The target was the DB domain-containing protein (a domain of unknown function) from Rhabditida: MKACCARQTTADKECKKKFCGFNAINQNNILHFLNMCSPRNDTVRLMWDCASSKRDHVQCCKKKNVLPACMPYCQASHRTPIDYLNHLICLQNFNTIRDCFKDYLNGNPNIYGDQ

The starting design was a 73-residue minibinder: LSPLARAFRLAAAIGPPALLIVRIHIEMYRRSRAARAAGYGDDDDDEVDDDFDFEEDLLAIVQKLYERYLAQQ

Predicted structure:
């Protein structure tokens, strides 16, 4: 994940430093992450692209019981919803969705082909 | 007046769905803090920036919800 963030040159450097990593964001700090990084360019979208590998993770999310209304965040091959204020309930599923992304990236190159 | 009390006041002005969101996020935060204290979760908390105030962050989110609510009236 960190190698992909390093290539995202338009993403905010402080946000990349603090939050680029599968273990860097959790349910303690997710609101802080959103408040800090959502107004800074496309930082949240670019970091989500790196985490999700821009792939469809819907099958993993369904297996792990992610809320149906939150599946757009698992379907990262499409543009994910930017309007997080309508999806605040989905933050209950954040760790589950992250684990799906982490498991995929552990066995695959990132969106830039880095191992 | 504390940031949490201010967040509840604003959520109450919006209505029951916003109050539910506030309660869910407080519960999520409490559970996550309890799991860290007990050593549960294999998240790498050493990489996490703990220099934040959850109540202020929750208030900022609820303020945005309130602004959206007013725009929709």
């Amino acid at each position: 994940m960190k190698a992909c963030c390093a290539r995202q040159t338009t993403a905010d450097k402080e946000c990349k430093k603090k939050f680029c990593g599968f273990n860097a964001i959790n349910q303690n700090n997710i609101l802080h992450f959103l408040n800090m990084c959502s107004p800074r360019n496309d930082t949240v979208r670019l970091m989500w692209d790196c985490a999700s590998s821009k792939r469809d993770h819907v099958q993993c999310c369904k297996k792990k019981n992610v809320l149906p209304a939150c599946m757009p965040y698992c379907q990262a091959s499409h543009r994910t919803p930017i309007d997080y204020l309508n999806h605040l309930i989905c933050l209950q599923n954040f760790n589950t969705i992250r684990d799906c992304f982490k498991d995929y990236l552990n066995g695959n190159p990132n969106i830039y082909g880095d191992q | 007046l504390s940031p949490l009390a201010r967040a509840f006041r604003l959520a109450a002005a919006i209505g029951p769905p916003a109050l539910l969101i506030v309660r869910i996020h407080i519960e999520m935060y409490r559970r996550s803090r309890a799991a860290r204290a007990a050593g549960y979760g294999d998240d790498d908390d050493d990489e996490v920036d703990d220099d934040f105030d959850f109540e202020e962050d929750l208030l900022a989110i609820v303020q945005k919800l309130y602004e959206r609510y007013l725009a929709q009236q």

The site combined hydrophobic target residues, including Leu31, Leu85, Leu88, Ile89 and Leu91, with polar ones such as Lys18, Asn28, His32, Asn35 and Asp83. The binder met them with helices 2 and 3 and the acidic loop between the two. All structures and effects described here were predicted by a structural model and remain unverified by experiment.

The first variant, Pro17 to Thr, His25 to Phe and Asp44 to Gly, showed essentially no change in predicted affinity. In helix 2, position 17 stayed clear of the target, while Phe25 exchanged a hydrogen bond to the target's Leu88 backbone for packing against that residue. Gly44 in the loop only grazed target Asn23. The starting design remained the running best.

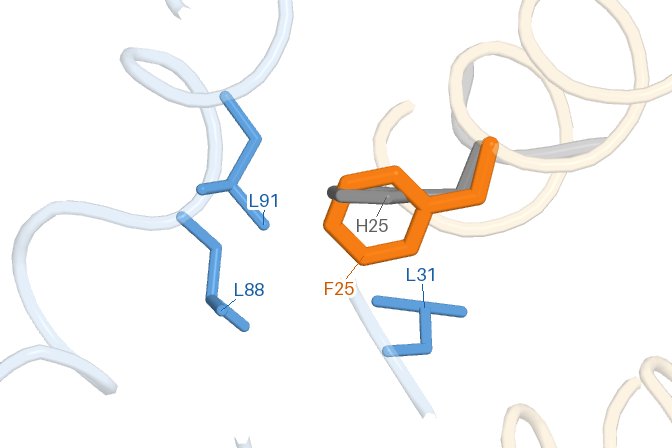
His25 to Phe beside target Leu31, Leu88 and Leu91, with the old side chain gray, the new one orange and the target's residues blue. Here and below, any dashes link polar atoms that lie close in one sampled model; only those that persist from model to model count as bonds in the text.

For Ser32 to Ala, the model expected binding to hold. This helix 2 serine had hydrogen-bonded to target Asn28. Alanine rested against both target Gln27 and Asn28, which may have offset the missing bond.

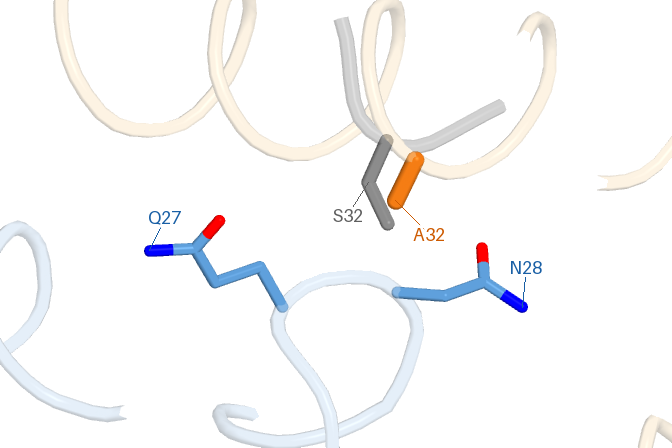
Ser32 to Ala beside target Gln27 and Asn28.

Ile24 to Leu with Phe54 to Tyr seemed to leave modelled affinity intact. Leu24 in helix 2 kept contact with target Ile89 but not Gln92, and Tyr54 in helix 3 lay against target Leu31, as phenylalanine had.

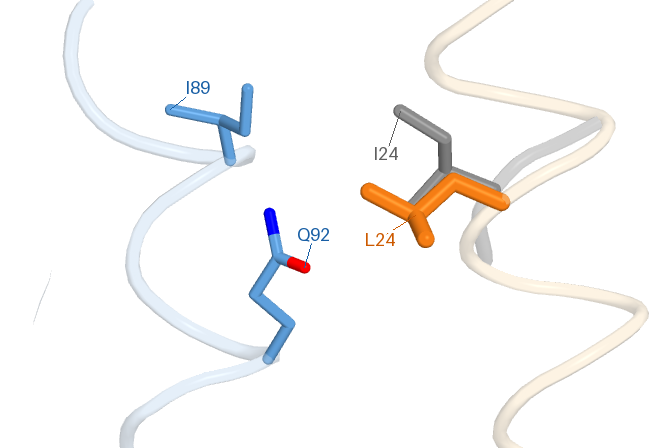
Ile24 to Leu beside target Ile89 and Gln92.

Engagement of the target by the variant carrying only His25 to Phe was predicted to persist about unchanged. The new ring touched target Leu31, Leu88 and Leu91, so hydrophobic packing plausibly compensated for the lost hydrogen bond.

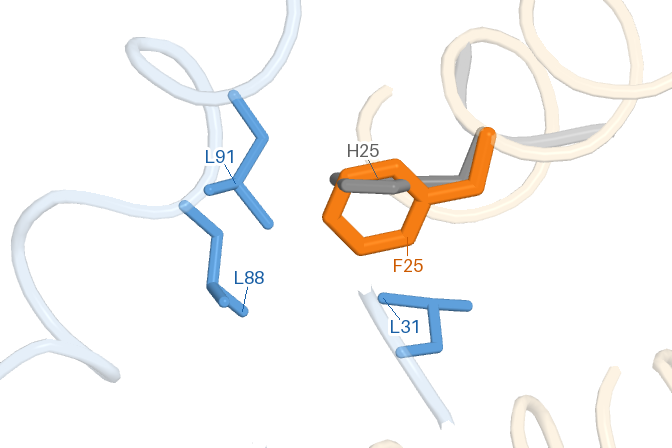
His25 to Phe among target Leu31, Leu88 and Leu91.

The binder bearing His25 to Tyr, Phe52 to Gln and Ala60 to Leu was predicted to engage less tightly than the running best. Tyr25 retained the hydrogen bond, and Leu60 in helix 3 reached target Asn35. In the loop, however, Gln52 gave up the ring's contacts with target Asn28, Asn29 and His32, and binder Asp49 lost its salt bridge to target Lys18, making the loop the likelier cause.

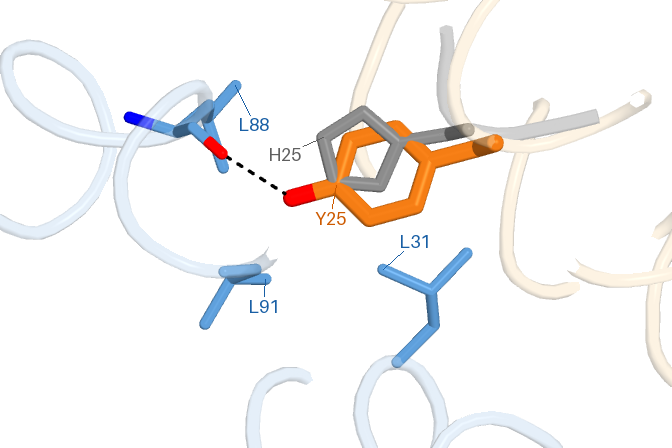
His25 to Tyr among target Leu31, Leu88 and Leu91.

The variant Arg36 to Tyr with Asp57 to Pro showed a computed loss in affinity and could not be placed reliably on the target. Arg36 in helix 2 had only brushed target Asn28, whereas Asp57 had hydrogen-bonded to target His32 and Asn35. Proline would remove the carboxylate and might distort helix 3.

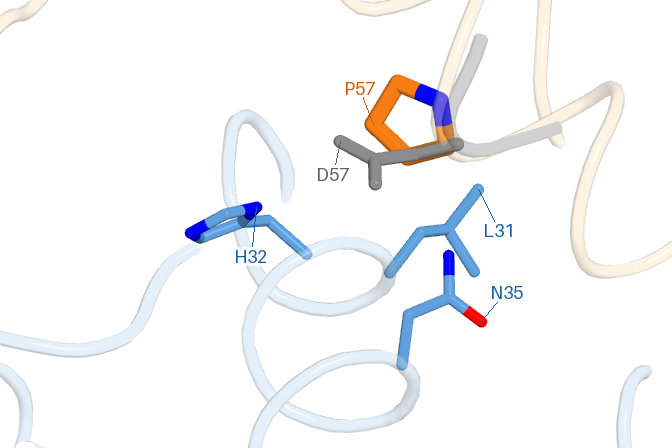
Asp57 to Pro beside target Leu31, His32 and Asn35.

For Arg36 to Phe, Ala60 to Gly and Arg68 to Asn, the model expected binding to fall. Asn68 in helix 3, short and neutral, lost arginine's salt bridge to target Asp83 and most of its contact with target Leu85. Phe36 found no lasting partner, glycine may have loosened the helix, and binder Asp49 again lost its salt bridge.

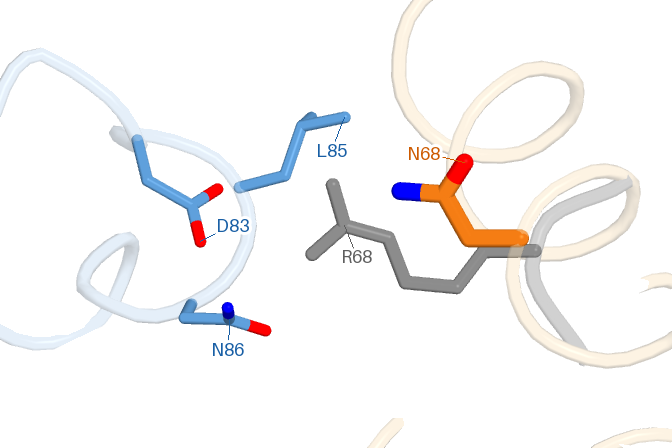
Arg68 to Asn beside target Asp83, Leu85 and Asn86.

Tyr29 to Asp, Ser32 to Leu and Phe52 to Ser together seemed to diminish predicted affinity greatly, leaving the bound arrangement uncertain. All three original residues had touched target Asn28, from helix 2 or the loop. Removing two rings while enlarging the serine probably spoiled the fit around it.

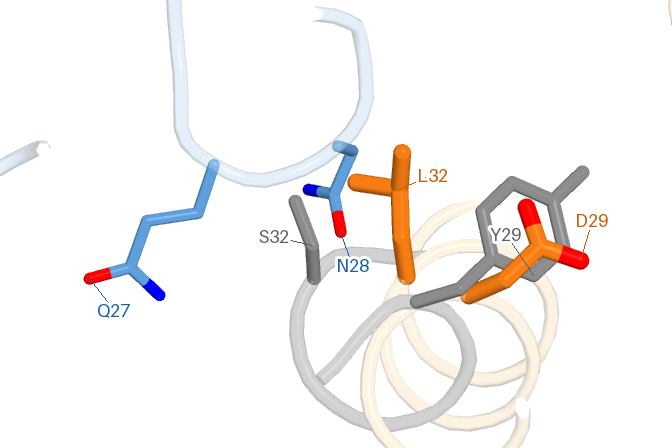
Ser32 to Leu and Tyr29 to Asp beside target Gln27 and Asn28.

Engagement by the variant with Asp49 to Val and Ala60 to Arg intensified in the model. Val49 surrendered the loop's salt bridge but packed against target Lys18 and Phe19, with a backbone hydrogen bond to target Asn29. The longer Arg60 settled against target Asn35, which alanine had scarcely reached. Either could have helped, and both were carried forward.

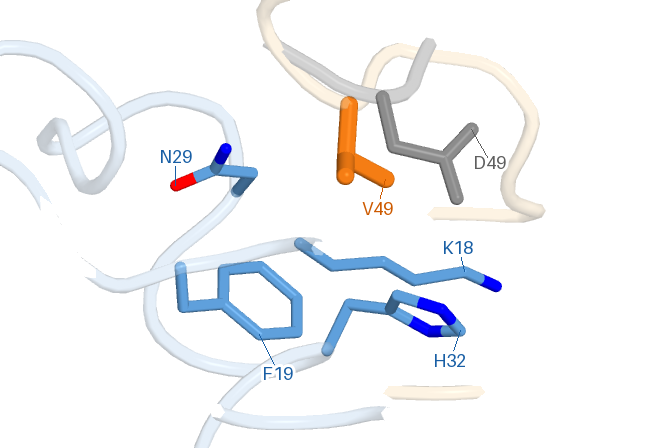
Asp49 to Val beside target Lys18, Phe19, Asn29 and His32.

The binder bearing Phe52 to Tyr was expected to engage less tightly than the new running best. The ring stayed on target Asn29 and His32 but left Asn28, and binder Val49 no longer packed against target Lys18 or Phe19. One added hydroxyl was apparently enough to unsettle the loop.

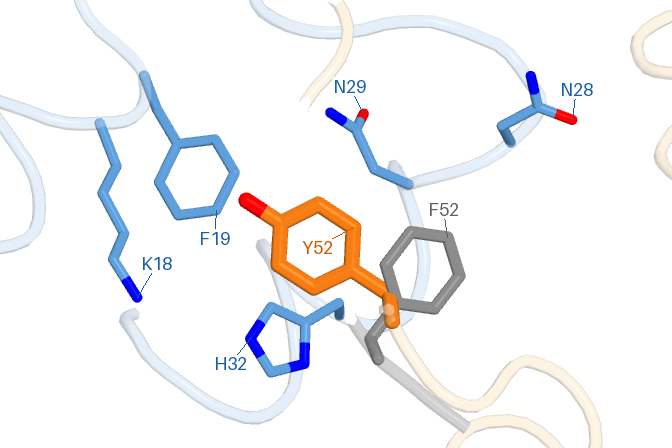
Phe52 to Tyr with target Lys18, Phe19, Asn28, Asn29 and His32.

The variant Leu1 to Gln with Ile21 to Leu showed a computed gain in affinity, and both changes were kept. The terminal residue lay outside the interface, while Leu21 in helix 2 touched target Leu88 and Ile89, as isoleucine had. Binder His25 shifted its packing from target Leu91 to Leu88, and binder Ile24 left target Ile89, but these rearrangements did not clearly explain the gain.

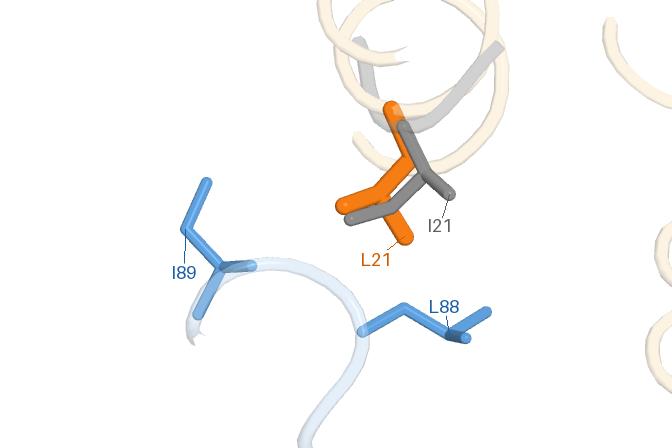
Ile21 to Leu beside target Leu88 and Ile89.

For Phe52 to Leu with Lys64 to Phe, the model expected binding to fall sharply and gave no dependable complex. The changes removed both the loop's ring against target His32 and the helix 3 amine that hydrogen-bonded to target Tyr84, and each loss may have contributed.

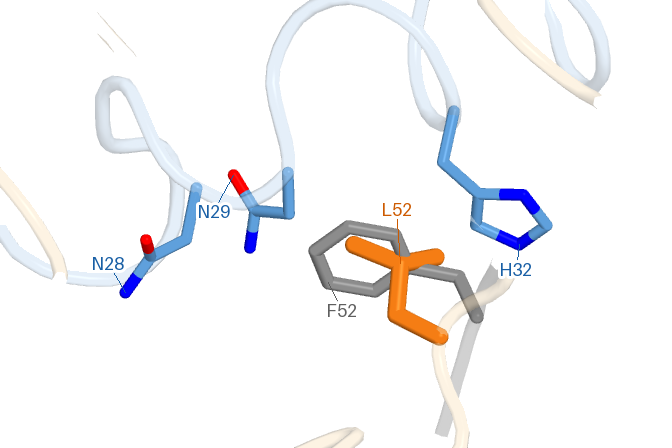
Phe52 to Leu beside target Asn28, Asn29 and His32.

Leu21 to Ile, Phe54 to His and Arg68 to Leu seemed to diminish modelled affinity severely, again with no reliable placement. Position 21 reverted, and position 54 became more polar. Leu68 could supply neither arginine's salt bridge to target Asp83 nor its hydrogen bond to target Asn86, a plausible cause that this variant did not isolate.

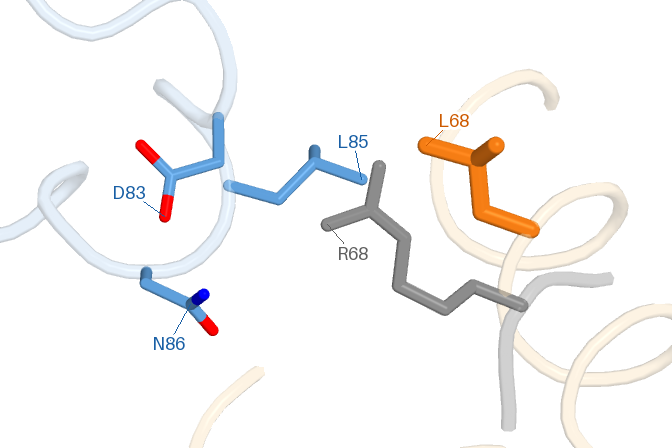
Arg68 to Leu beside target Asp83, Leu85 and Asn86.

Engagement by the variant with Asp42 to Asn and Phe52 to Ser was predicted to wane. Loop position 42 skimmed target Asn23 before and after. Serine kept none of the ring's contacts, and binder Val49 again lost its packing, suggesting that Phe52 helped to seat the neighbouring loop.

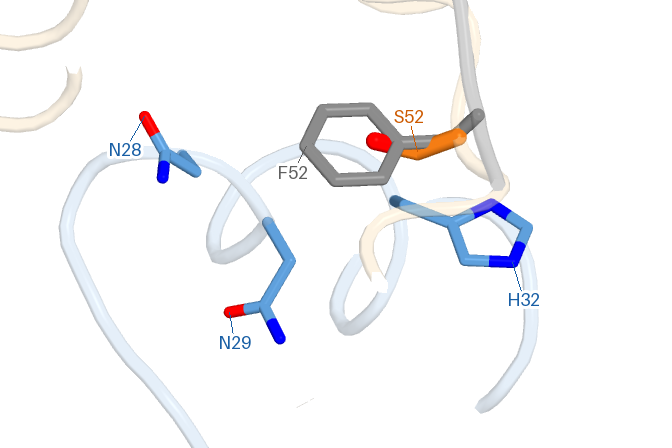
Phe52 to Ser beside target Asn28, Asn29 and His32.

The binder bearing Ile24 to Leu and Lys64 to Phe was modelled as engaging less tightly than the running best. Position 24 traded target Gln92 for Ile89, while Phe64 stayed against target Leu85 but lost the hydrogen bond to target Tyr84. Since Leu24 had been tolerated earlier, the lysine's removal was the likelier cause.

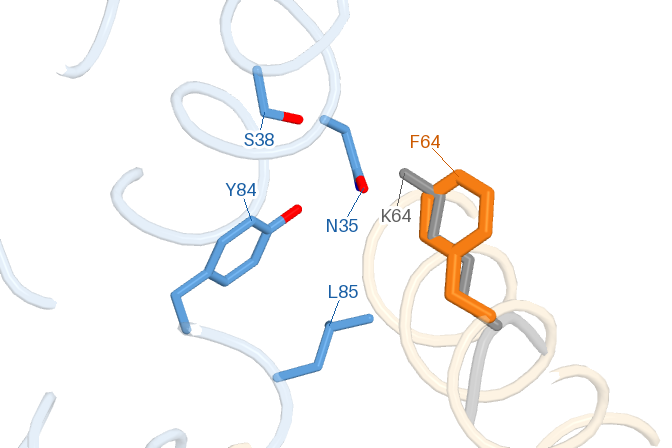
Lys64 to Phe with target Asn35, Ser38, Tyr84 and Leu85.

The variant Ala7 to Val, Asp44 to Gly and Glu47 to Ile showed a predicted gain in affinity, and all three changes were retained. Val7 in helix 1 had no stable contact. In the loop, Gly44 grazed target Asn23, as aspartate had, and Ile47 newly brushed target Lys18 and Ala24. The unchanged binder Asp46, however, now met target Gly21 and Asn23, hydrogen-bonding to the latter's backbone. A more flexible, less acidic loop may have let it settle there.

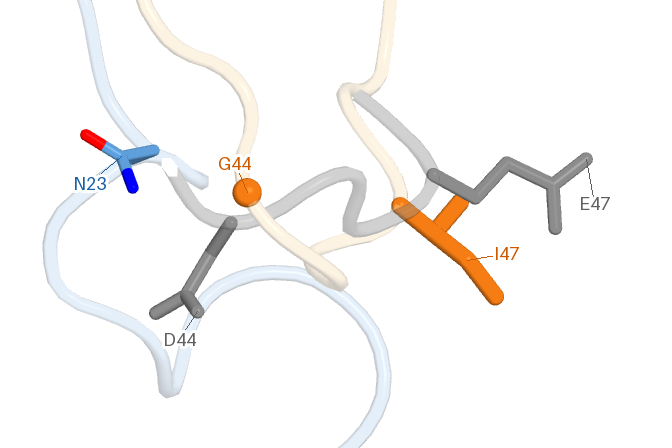
Glu47 to Ile and Asp44 to Gly near target Asn23.

For Leu20 to Arg, the model expected binding to rise, and the change was adopted. Neither side chain at this helix 2 position touched the target consistently, so the contacts offered no explanation.

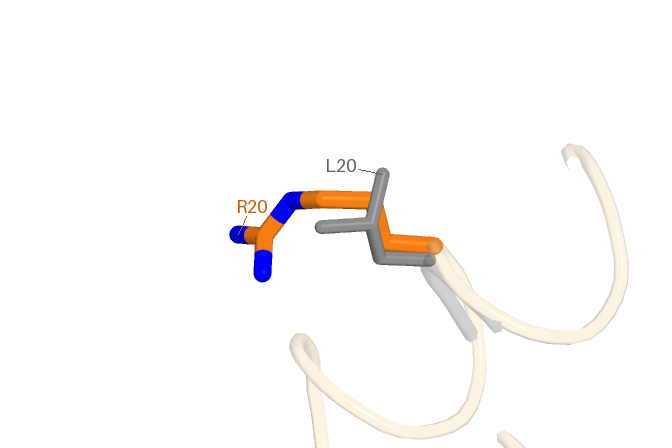
Leu20 to Arg, with no target residue near enough to be drawn.

His25 to Phe with Ser32 to Ala seemed to diminish computed affinity. Phe25 added contact with target Leu91 and Ala32 rested on target Asn28, but the hydrogen bonds to target Leu88 and Asn28 both disappeared. Each change alone had been tolerated in the starting design, so either losing both bonds was too costly or the intervening changes had made them matter more.

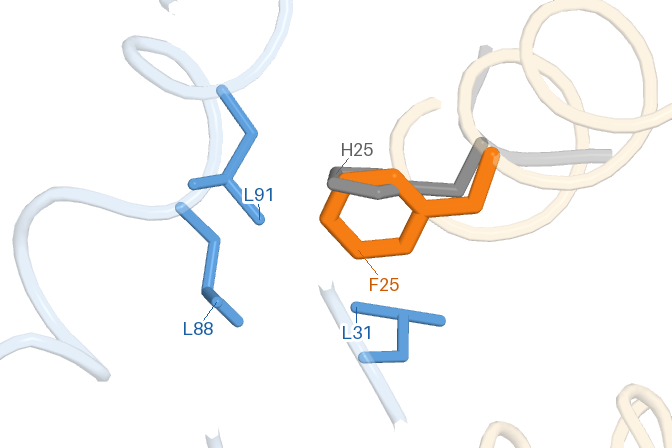
His25 to Phe against target Leu31, Leu88 and Leu91.

The best design overall carried Leu1 to Gln, Ala7 to Val, Leu20 to Arg, Ile21 to Leu, Asp44 to Gly, Glu47 to Ile, Asp49 to Val and Ala60 to Arg. It was predicted to bind far better than the start, with a confidently modelled interface.

Its sequence was: QSPLARVFRLAAAIGPPALRLVRIHIEMYRRSRAARAAGYGDDGDDIVVDDFDFEEDLLRIVQKLYERYLAQQ

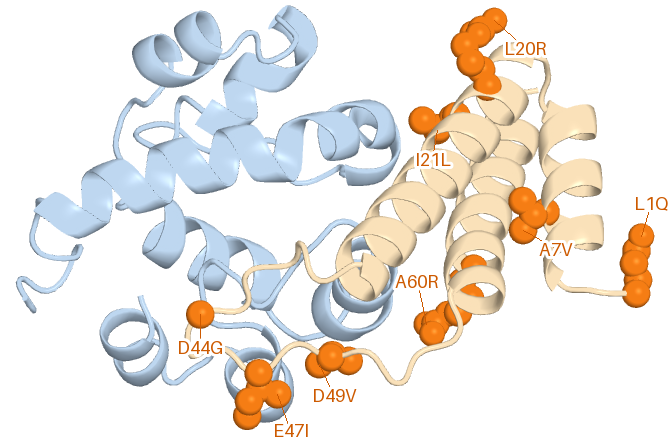
The final complex, with the target pale blue, the binder pale orange and side chains that differ from the start as orange spheres.

The predictions favored a binder that covered the target's leucine-rich surface with nonpolar side chains, here Leu21, Met28, Leu58, Ile61 and Leu65, although only the first was varied. Around these, they favored polar partners on helix 3: Asp57 for target His32 and Asn35, Lys64 for target Tyr84, and Arg68 for target Asp83 and Asn86, each inferred from combined changes. On helix 2, keeping the hydrogen bonds of His25 and Ser32 was preferred to removing both.

In the binder's loop, the predictions favored phenylalanine at 52, where every variant with a replacement fared worse, even with tyrosine alone. Gains accompanied a small hydrophobic residue at 49, introduced with Arg60, and a less acidic loop in which Asp46 reached the target's backbone. Arginine at 20 was also favored, without a direct contact. The predictions argued against proline at 57 and against exchanging the charged contacts of helix 3 for neutral or hydrophobic side chains.